A methionine on one strand of the target, an ABM domain-containing protein from Alphaproteobacteria, lies where all three binding loops (CDRs) of the starting nanobody meet. All structures and binding effects here are predicted by computation, not measured in the laboratory.

Target: MDDQTLEIVTFKTVSDASPDAVLVAGQGILPWLHAQPGFLSRHLGQAEDGQWVDCVRWETKADAFAAADAIMSAPGAAAFMGVIEPGSVVMRHYHVTLAA

Starting nanobody: QVQLQESGGGLVQAGGSLRLSCAASGRTSEFLNTGWFRQAPGKEREFVAAIGRIFGSTKYVDSVKGRFTISRDNSKNTVYLEMNSLKPEDTAVYYCGASEEYSSRFDLEGIYDYWGQGTQVTVSS

Predicted starting complex, target first:
């Protein structure tokens, strides 16, 4: 609990990516994510203005950063990156201080 | 505390090369964006090049493309700017900036939370 980390990524999609295509591409990396040390949970969502958020919780900040270093080699990563609008990605990490 | 230290500046003749380093120290400094900016006398600070830790992303200002290369040392918390074919117009104080947040908008000064003191690069003709 002490070092749990919430990883928040926001992005927009390329103009020809449907929400279903984004969901399929996002699901494609899920088996890899489940295998990563410290992976706890993932929520992928879309706001009404079309912006997406990918929220992943990790046991530690080190686990989150190790996964970030390795994700470009993950099966399915190219497909997921392909639906993301270049220049739109923001990623931030938060230390979890309260979980309910 | 996180601190950034630039090094590698100096005086070089036109056509020459320099390698700048931006090293981070302090508690686990896990930067997701590192960028180089420069400021010539009488001018505003301008973007030069940046690298993101994820996606292998890099961006360069047009005037340095093909001449400058930014890279990150996988084993160190250090980012390098290899500067080749230097021109007098490249003369400036070079600053590195870093952020613990990733943003694909590399050329915006506002995304960088930490800055070094700068290193002088002088290119003589």
């Amino acid at each position: 609990m002490d070092d749990q980390t919430l990883e928040i990524v926001t992005f927009k999609t390329v103009s020809d990516a449907s929400p279903d295509a984004v969901l399929v591409a996002g699901q494609g990396i899920l088996p890899w994510l489940h295998a990563q040390p410290g992976f706890l949970s993932r929520h992928l969502g879309q706001a009404e203005d079309g912006q997406w958020v990918d929220c992943v919780r990790w046991e530690t900040k080190a686990d989150a950063f190790a996964a970030a270093d390795a994700i470009m080699s993950a099966p399915g990563a190219a497909a997921f990156m392909g639906v993301i609008e270049p220049g739109s990605v923001v990623m931030r990490h938060y230390h979890v201080t309260l979980a309910a | 505390q996180v601190q950034l230290q630039e090094s590698g500046g100096g005086l070089v003749q036109a056509g020459g090369s320099l390698r700048l380093s931006c090293a981070a120290s302090g508690r686990t400094s896990e930067f997701l964006n590192t960028g180089w900016f420069r400021q010539a006398p009488g001018k505003e600070r301008e973007f030069v090049a940046a690298i993101g830790r994820i996606f292998g992303s890099t961006k360069y200002v047009d005037s340095v493309k093909g001449r400058f290369t930014i890279s990150r040392d996988n084993s160190k918390n250090t980012v390098y700017l290899e500067m080749n074919s230097l021109k007098p117009e490249d003369t400036a104080v070079y600053y590195c900036g870093a952020s613990e947040e990733y943003s694909s908008r590399f050329d915006l000064e506002g995304i960088y939370d930490y800055w070094g003191q700068g290193t002088q690069v002088t290119v003589s003709s």

Numbering is sequential along each chain, not by an antibody scheme. The methionine is target Met91. At the outset, binder Leu32 (CDR1), Ile54 (CDR2) and Tyr102 (CDR3) all touch it, while binder Arg53 forms a salt bridge with target Asp69 on a nearby helix. Each variant alters the baseline, the best binder design so far.

## Variant 1: Glu101Val

With Glu101Val in CDR3, predicted binding strengthens. Glutamate packs against target Val90 and Arg92 and forms a salt bridge with the latter. Valine keeps only the packing on Arg92, while binder Glu30 gains contact with target Lys61. The bridge seems dispensable, perhaps because exposed ion pairs barely repay the cost of shedding water. This becomes the baseline.

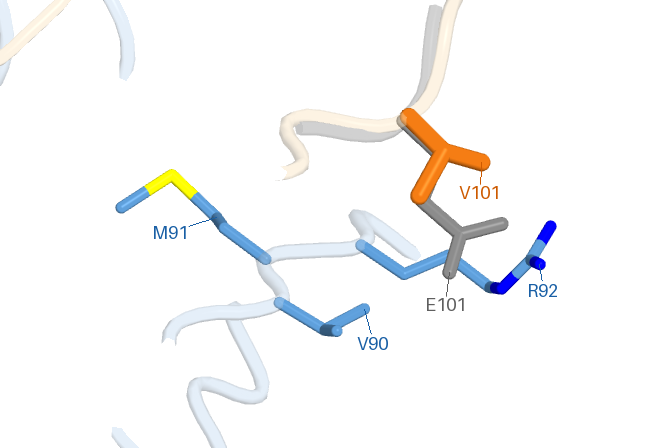
Glu101Val beside target Val90, Met91 and Arg92, with the old side chain gray, the new one orange and target residues blue. These views use one predicted model apiece and draw its polar contacts as dashes; the text goes by what most predictions agree on, which may be fewer bonds.

## Variant 2: Glu30Asp

The calculations find Glu30Asp, in CDR1, about neutral toward complex formation. The shorter acid turns packing against target Lys61 into a salt bridge, and binder Ser104 gains a hydrogen bond to the backbone of target Val89. These additions bring no clear benefit, and Glu30 stays.

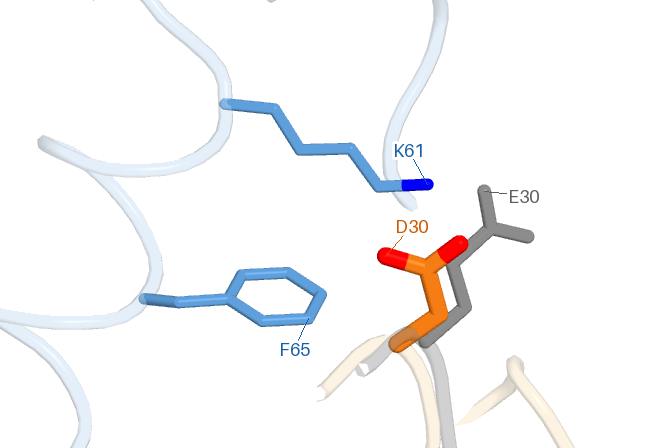
Glu30Asp with target Lys61 and Phe65.

## Variant 3: Gly56Ile and Ser104Ile

For Gly56Ile with Ser104Ile, predicted affinity declines. Gly56 in CDR2 only grazes target Met72, while Ser104 in CDR3 rests on target Gly87 and pairs backbones with Val89. The variant has no reliable placement. Either bulky isoleucine could crowd its loop, and neither is kept.

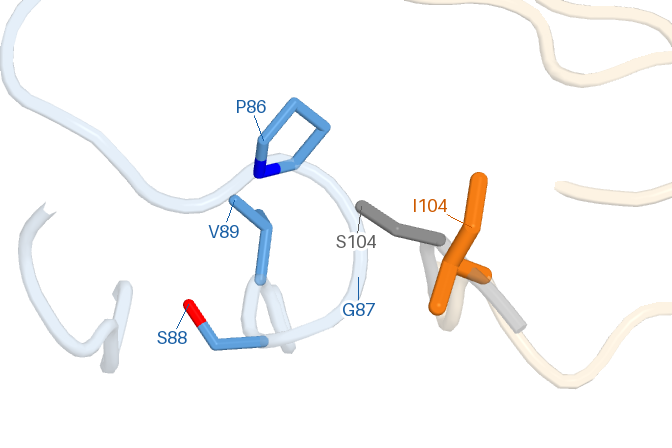
Ser104Ile with target Pro86, Gly87, Ser88 and Val89.

## Variant 4: Ser103Lys

Against the baseline, Ser103Lys in CDR3 is computed to be about equivalent. Serine scarcely reaches target Val89, whereas lysine lies against target Val90. That added contact is evidently not enough, so serine remains.

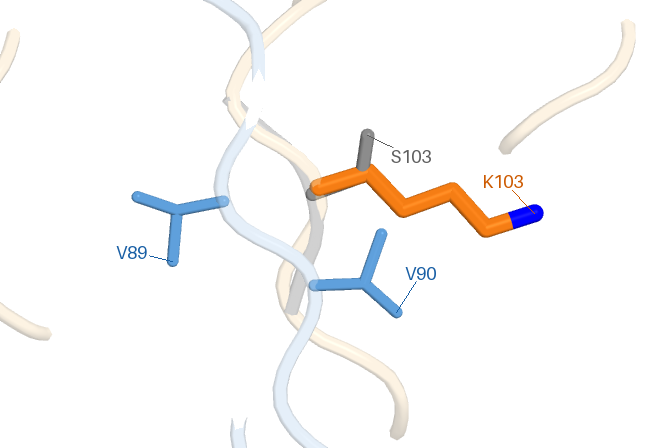
Ser103Lys with target Val89 and Val90.

## Variant 5: Leu32His

If Leu32His is made, the baseline is expected to remain the better binder. Leucine sits against target Phe65 and Met91, and with histidine the complex cannot be modelled with confidence. A polar ring probably suits this greasy patch poorly. Leucine stays.

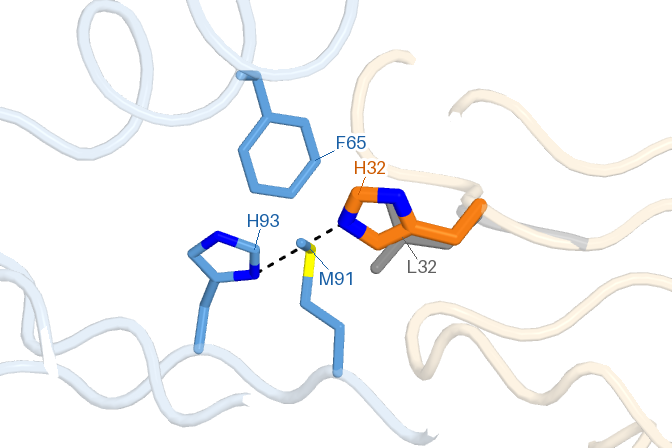
Leu32His with target Phe65, Met91 and His93.

## Variant 6: Tyr102Val

Between the baseline and Tyr102Val, the predictions favor the baseline by far. Tyrosine covers target Val89 and Met91, and its backbone hydrogen-bonds to that of Met91. Valine yields no dependable binding arrangement, plausibly because it is too short to replace the ring. Tyrosine is retained.

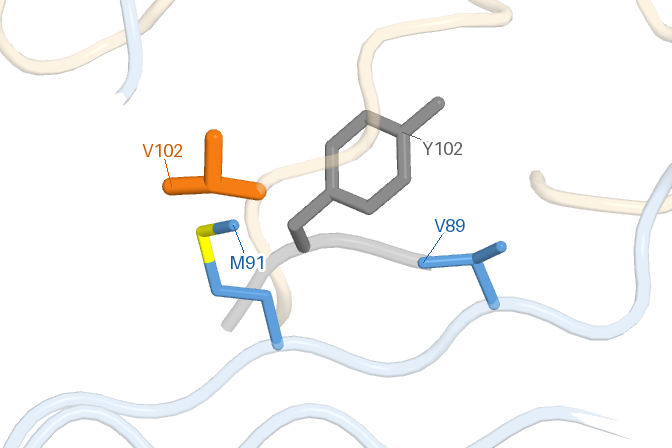
Tyr102Val with target Val89 and Met91.

## Variant 7: Glu30Asp and Ser103Tyr

When Glu30Asp and Ser103Tyr are applied together, binding should strengthen. Asp30 again bridges to target Lys61, and Tyr103 packs on target Val90, which serine does not. Binder Ser104 gains hydrogen bonds to the target backbone at Gly87, Ser88 and Val89. Since Glu30Asp alone is neutral, the tyrosine or the pairing is the likely cause, perhaps by seating CDR3 more snugly. Both enter the baseline.

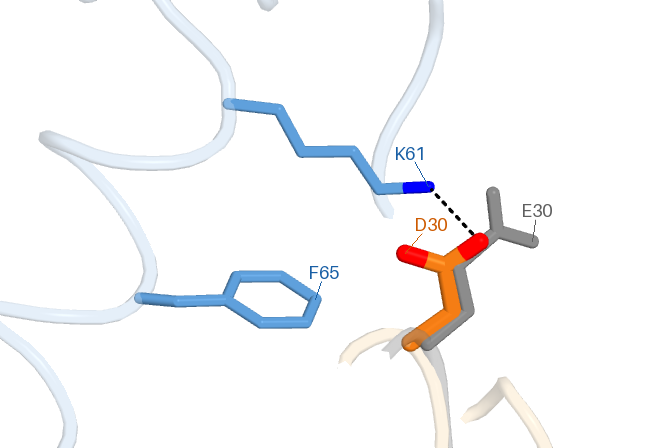
Glu30Asp with target Lys61 and Phe65.

## Variant 8: Ser29Leu and Tyr102Ala

The calculations indicate that Ser29Leu with Tyr102Ala strongly disfavors complex formation. Ser29 in CDR1 has no consistent target contact, while alanine removes the ring covering target Val89 and Met91. No trustworthy arrangement emerges. Variant 6 makes the lost ring the likelier culprit, though Leu29 may contribute. Both are dropped.

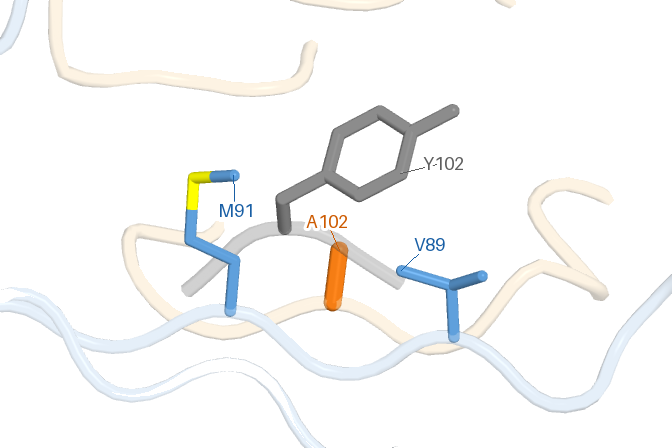
Tyr102Ala, laid onto the earlier design's pose, with target Val89 and Met91.

## Variant 9: Ile54Tyr and Arg105Lys

For Ile54Tyr with Arg105Lys, modelled affinity holds roughly steady. Isoleucine touches target Ala68 and Met91. Tyrosine keeps Met91 but leaves Ala68 for target Val9, Met81, Ile84 and Val89. In CDR3, Lys105 rests on target Gly87 just as arginine does. Binder Leu32 also gains target Met91 and His93, and binder Phe55 gains target Ala77. The wider contact brings no net advantage, and the baseline stands.

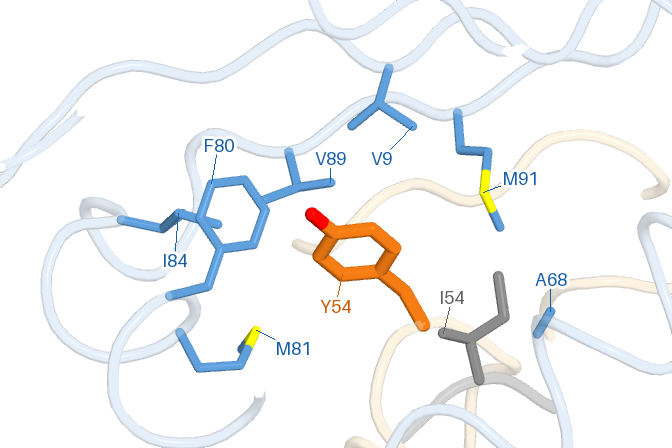
Ile54Tyr with target Val9, Ala68, Phe80, Met81, Ile84, Val89 and Met91.

## Variant 10: Tyr102Leu

Compared with the baseline, Tyr102Leu is predicted to bind far worse. Leucine preserves both the backbone hydrogen bond and the packing with target Met91, but loses target Val89. Hydrophobicity alone thus seems insufficient, and a broad ring spanning both residues may be needed. Tyr102 stays.

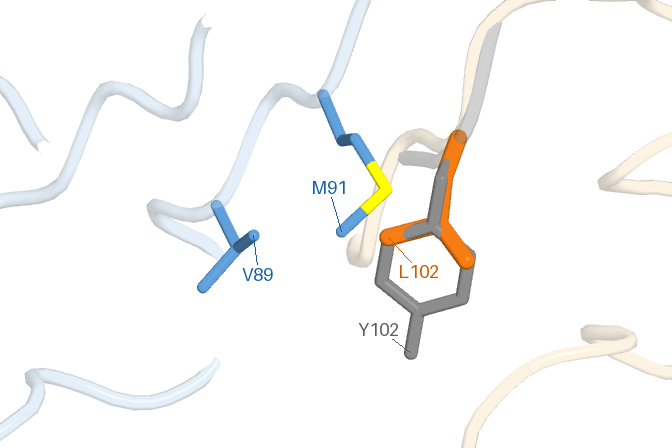
Tyr102Leu with target Val89 and Met91.

## Variant 11: Phe55Ser

If Phe55Ser is made in CDR2, the variant should roughly match the baseline. Phenylalanine packs against target Ile71, Met72 and Met81. Serine instead hydrogen-bonds to the target backbone at Ala68, through its own backbone, and at Asp69. Binder Ile54 loses target Ala68. The polar bonds may offset the lost packing, but Phe55 remains.

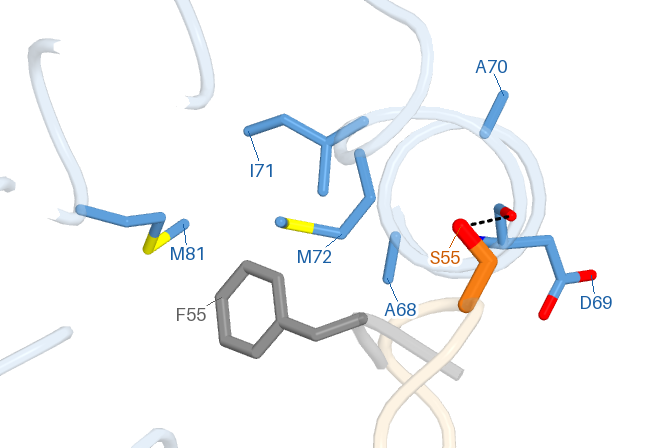
Phe55Ser with target Ala68, Asp69, Ala70, Ile71, Met72 and Met81.

## Variant 12: Tyr103Arg

Of the baseline and Tyr103Arg, neither is predicted to be clearly the better binder. Arginine maintains the packing on target Val90, although its positive charge comes close to target Arg92. Its flat guanidinium group may stand in for the ring well enough to offset any repulsion. Tyrosine is kept.

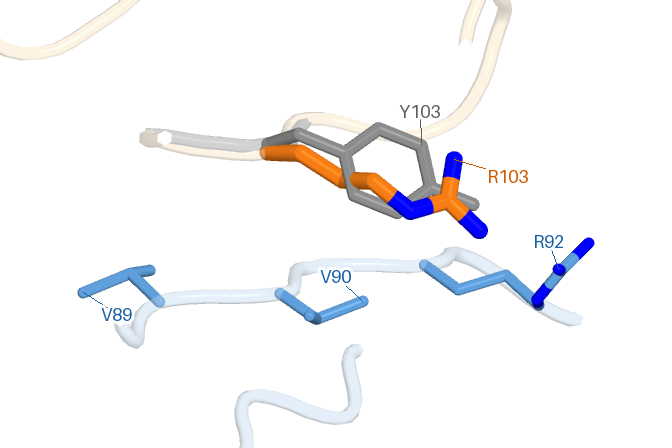
Tyr103Arg with target Val89, Val90 and Arg92.

## Variant 13: Phe55Tyr and Tyr102Trp

With Phe55Tyr and Tyr102Trp applied, binding should weaken. Tyr55 keeps target Ile71 and Met72 but loses Met81. Trp102 reproduces tyrosine's contacts with target Val89 and Met91, backbone bond included. Binder Arg53 loses its salt bridge to target Asp69. The larger rings may shift the loops, but neither can be blamed individually, and both are discarded.

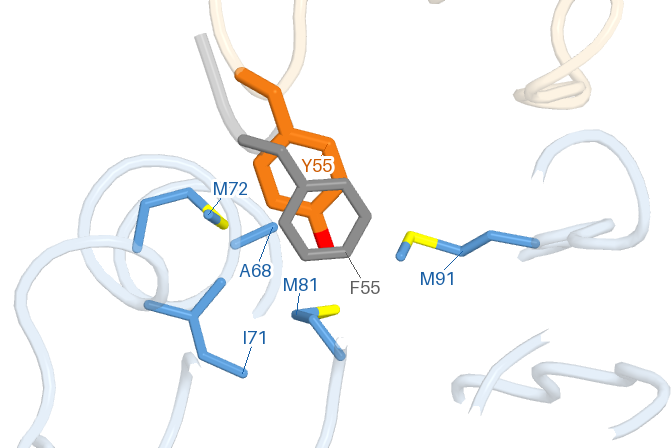
Phe55Tyr with target Ala68, Ile71, Met72, Met81 and Met91.

## Variant 14: Tyr103Met

The calculations indicate that Tyr103Met disfavors complex formation. Methionine still touches target Val90, but binder Ser104 loses its hydrogen bond to target Ser88 and its backbone pairing with Val89. Binder Phe55 trades target Ile71 for Val89, and binder Leu32 gains target Met91. Position 103 may therefore matter through how it seats the neighboring backbone, beyond simply touching Val90. Tyrosine stays.

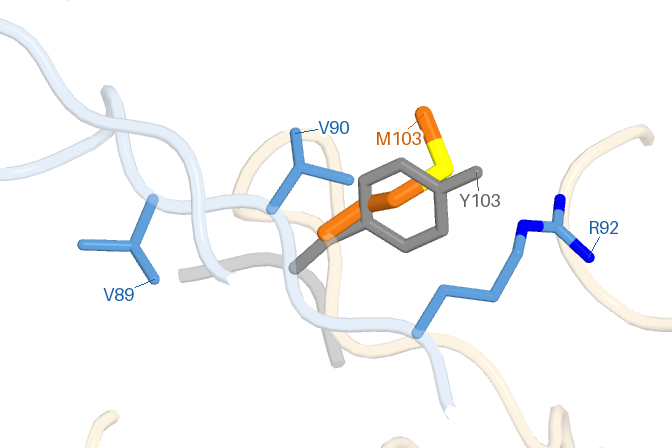
Tyr103Met with target Val89, Val90 and Arg92.

## Variant 15: Val101Pro

For Val101Pro, predicted affinity falls sharply. Valine leans on target Arg92, whereas the proline variant has no convincing placement. Proline restricts the backbone and probably distorts CDR3 just where binder Tyr102 must pair with target Met91. Valine remains.

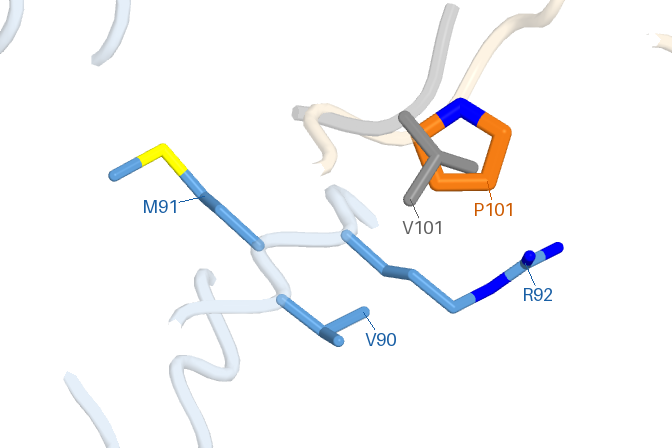
Val101Pro with target Val90, Met91 and Arg92.

## Variant 16: Ile54Trp

Relative to the baseline, Ile54Trp is computed to bind better. Tryptophan keeps isoleucine's contacts with target Ala68 and Met91, adds Phe65, Asp69 and His93, and hydrogen-bonds to Asp69. Binder Phe55 also gains target Met91. The indole seems well suited to spanning helix and strand, offering both a broad surface and a hydrogen-bond donor. This becomes the baseline.

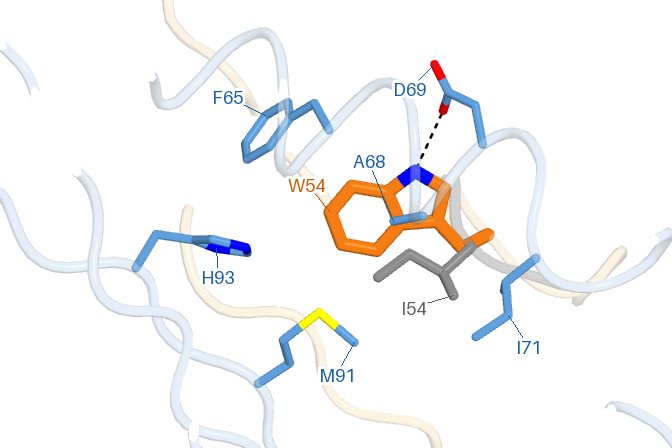
Ile54Trp with target Phe65, Ala68, Asp69, Ile71, Met91 and His93.

## Variant 17: Trp54Tyr and Tyr103Ala

If Trp54Tyr and Tyr103Ala are made, the baseline should be by far the better binder. Tyr54 keeps target Ala68, Asp69 and Met91 but loses Phe65, His93 and the hydrogen bond. Ala103 only brushes target Val89 and Val90. Binder Arg53 loses target Phe65, and binder Phe55 loses target Ile71 and Met91. Packing thins in both loops, so the cost cannot be assigned to one substitution. Neither is kept.

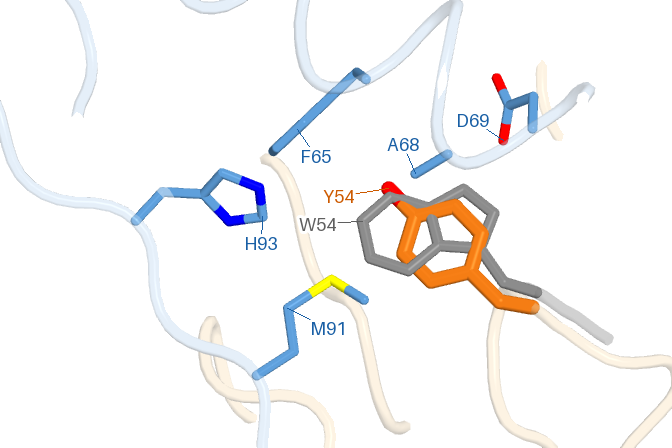
Trp54Tyr with target Phe65, Ala68, Asp69, Met91 and His93.

## The resulting design

The best design overall is variant 16, carrying Glu30Asp, Ile54Trp, Glu101Val and Ser103Tyr. It is predicted to bind far better than the starting nanobody, with moderate confidence in the modelled interface.

Final nanobody: QVQLQESGGGLVQAGGSLRLSCAASGRTSDFLNTGWFRQAPGKEREFVAAIGRWFGSTKYVDSVKGRFTISRDNSKNTVYLEMNSLKPEDTAVYYCGASEVYYSRFDLEGIYDYWGQGTQVTVSS

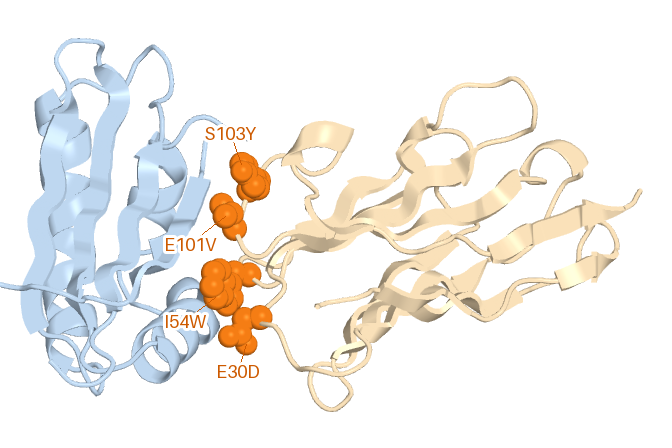
The final complex, with the target pale blue, the binder pale orange and side chains that differ from the start as orange spheres.

## What this target wants

The predictions favor aromatic cover around target Met91. Binder Tyr102 spans target Val89 and Met91 while pairing with the strand's backbone, and binder Trp54 links Met91 to the helix at target Phe65, Ala68 and Asp69. Nonpolar Leu32 suits the neighboring patch on target Phe65.

Along CDR3, they favor valine over glutamate at 101, tyrosine or arginine at 103 against target Val90, and keeping Ser104 bonded to the target's backbone. Binder position 55 accepts either phenylalanine's packing or serine's hydrogen bonds. Binder Asp30 and Arg53 complement target Lys61 and Asp69, though an added salt bridge does not by itself ensure a predicted gain.

The predictions argue against aliphatic side chains at binder position 102, proline at 101, histidine at 32 and methionine at 103. Isoleucines at 56 and 104, and larger rings at 55 and 102, are disfavored as pairs.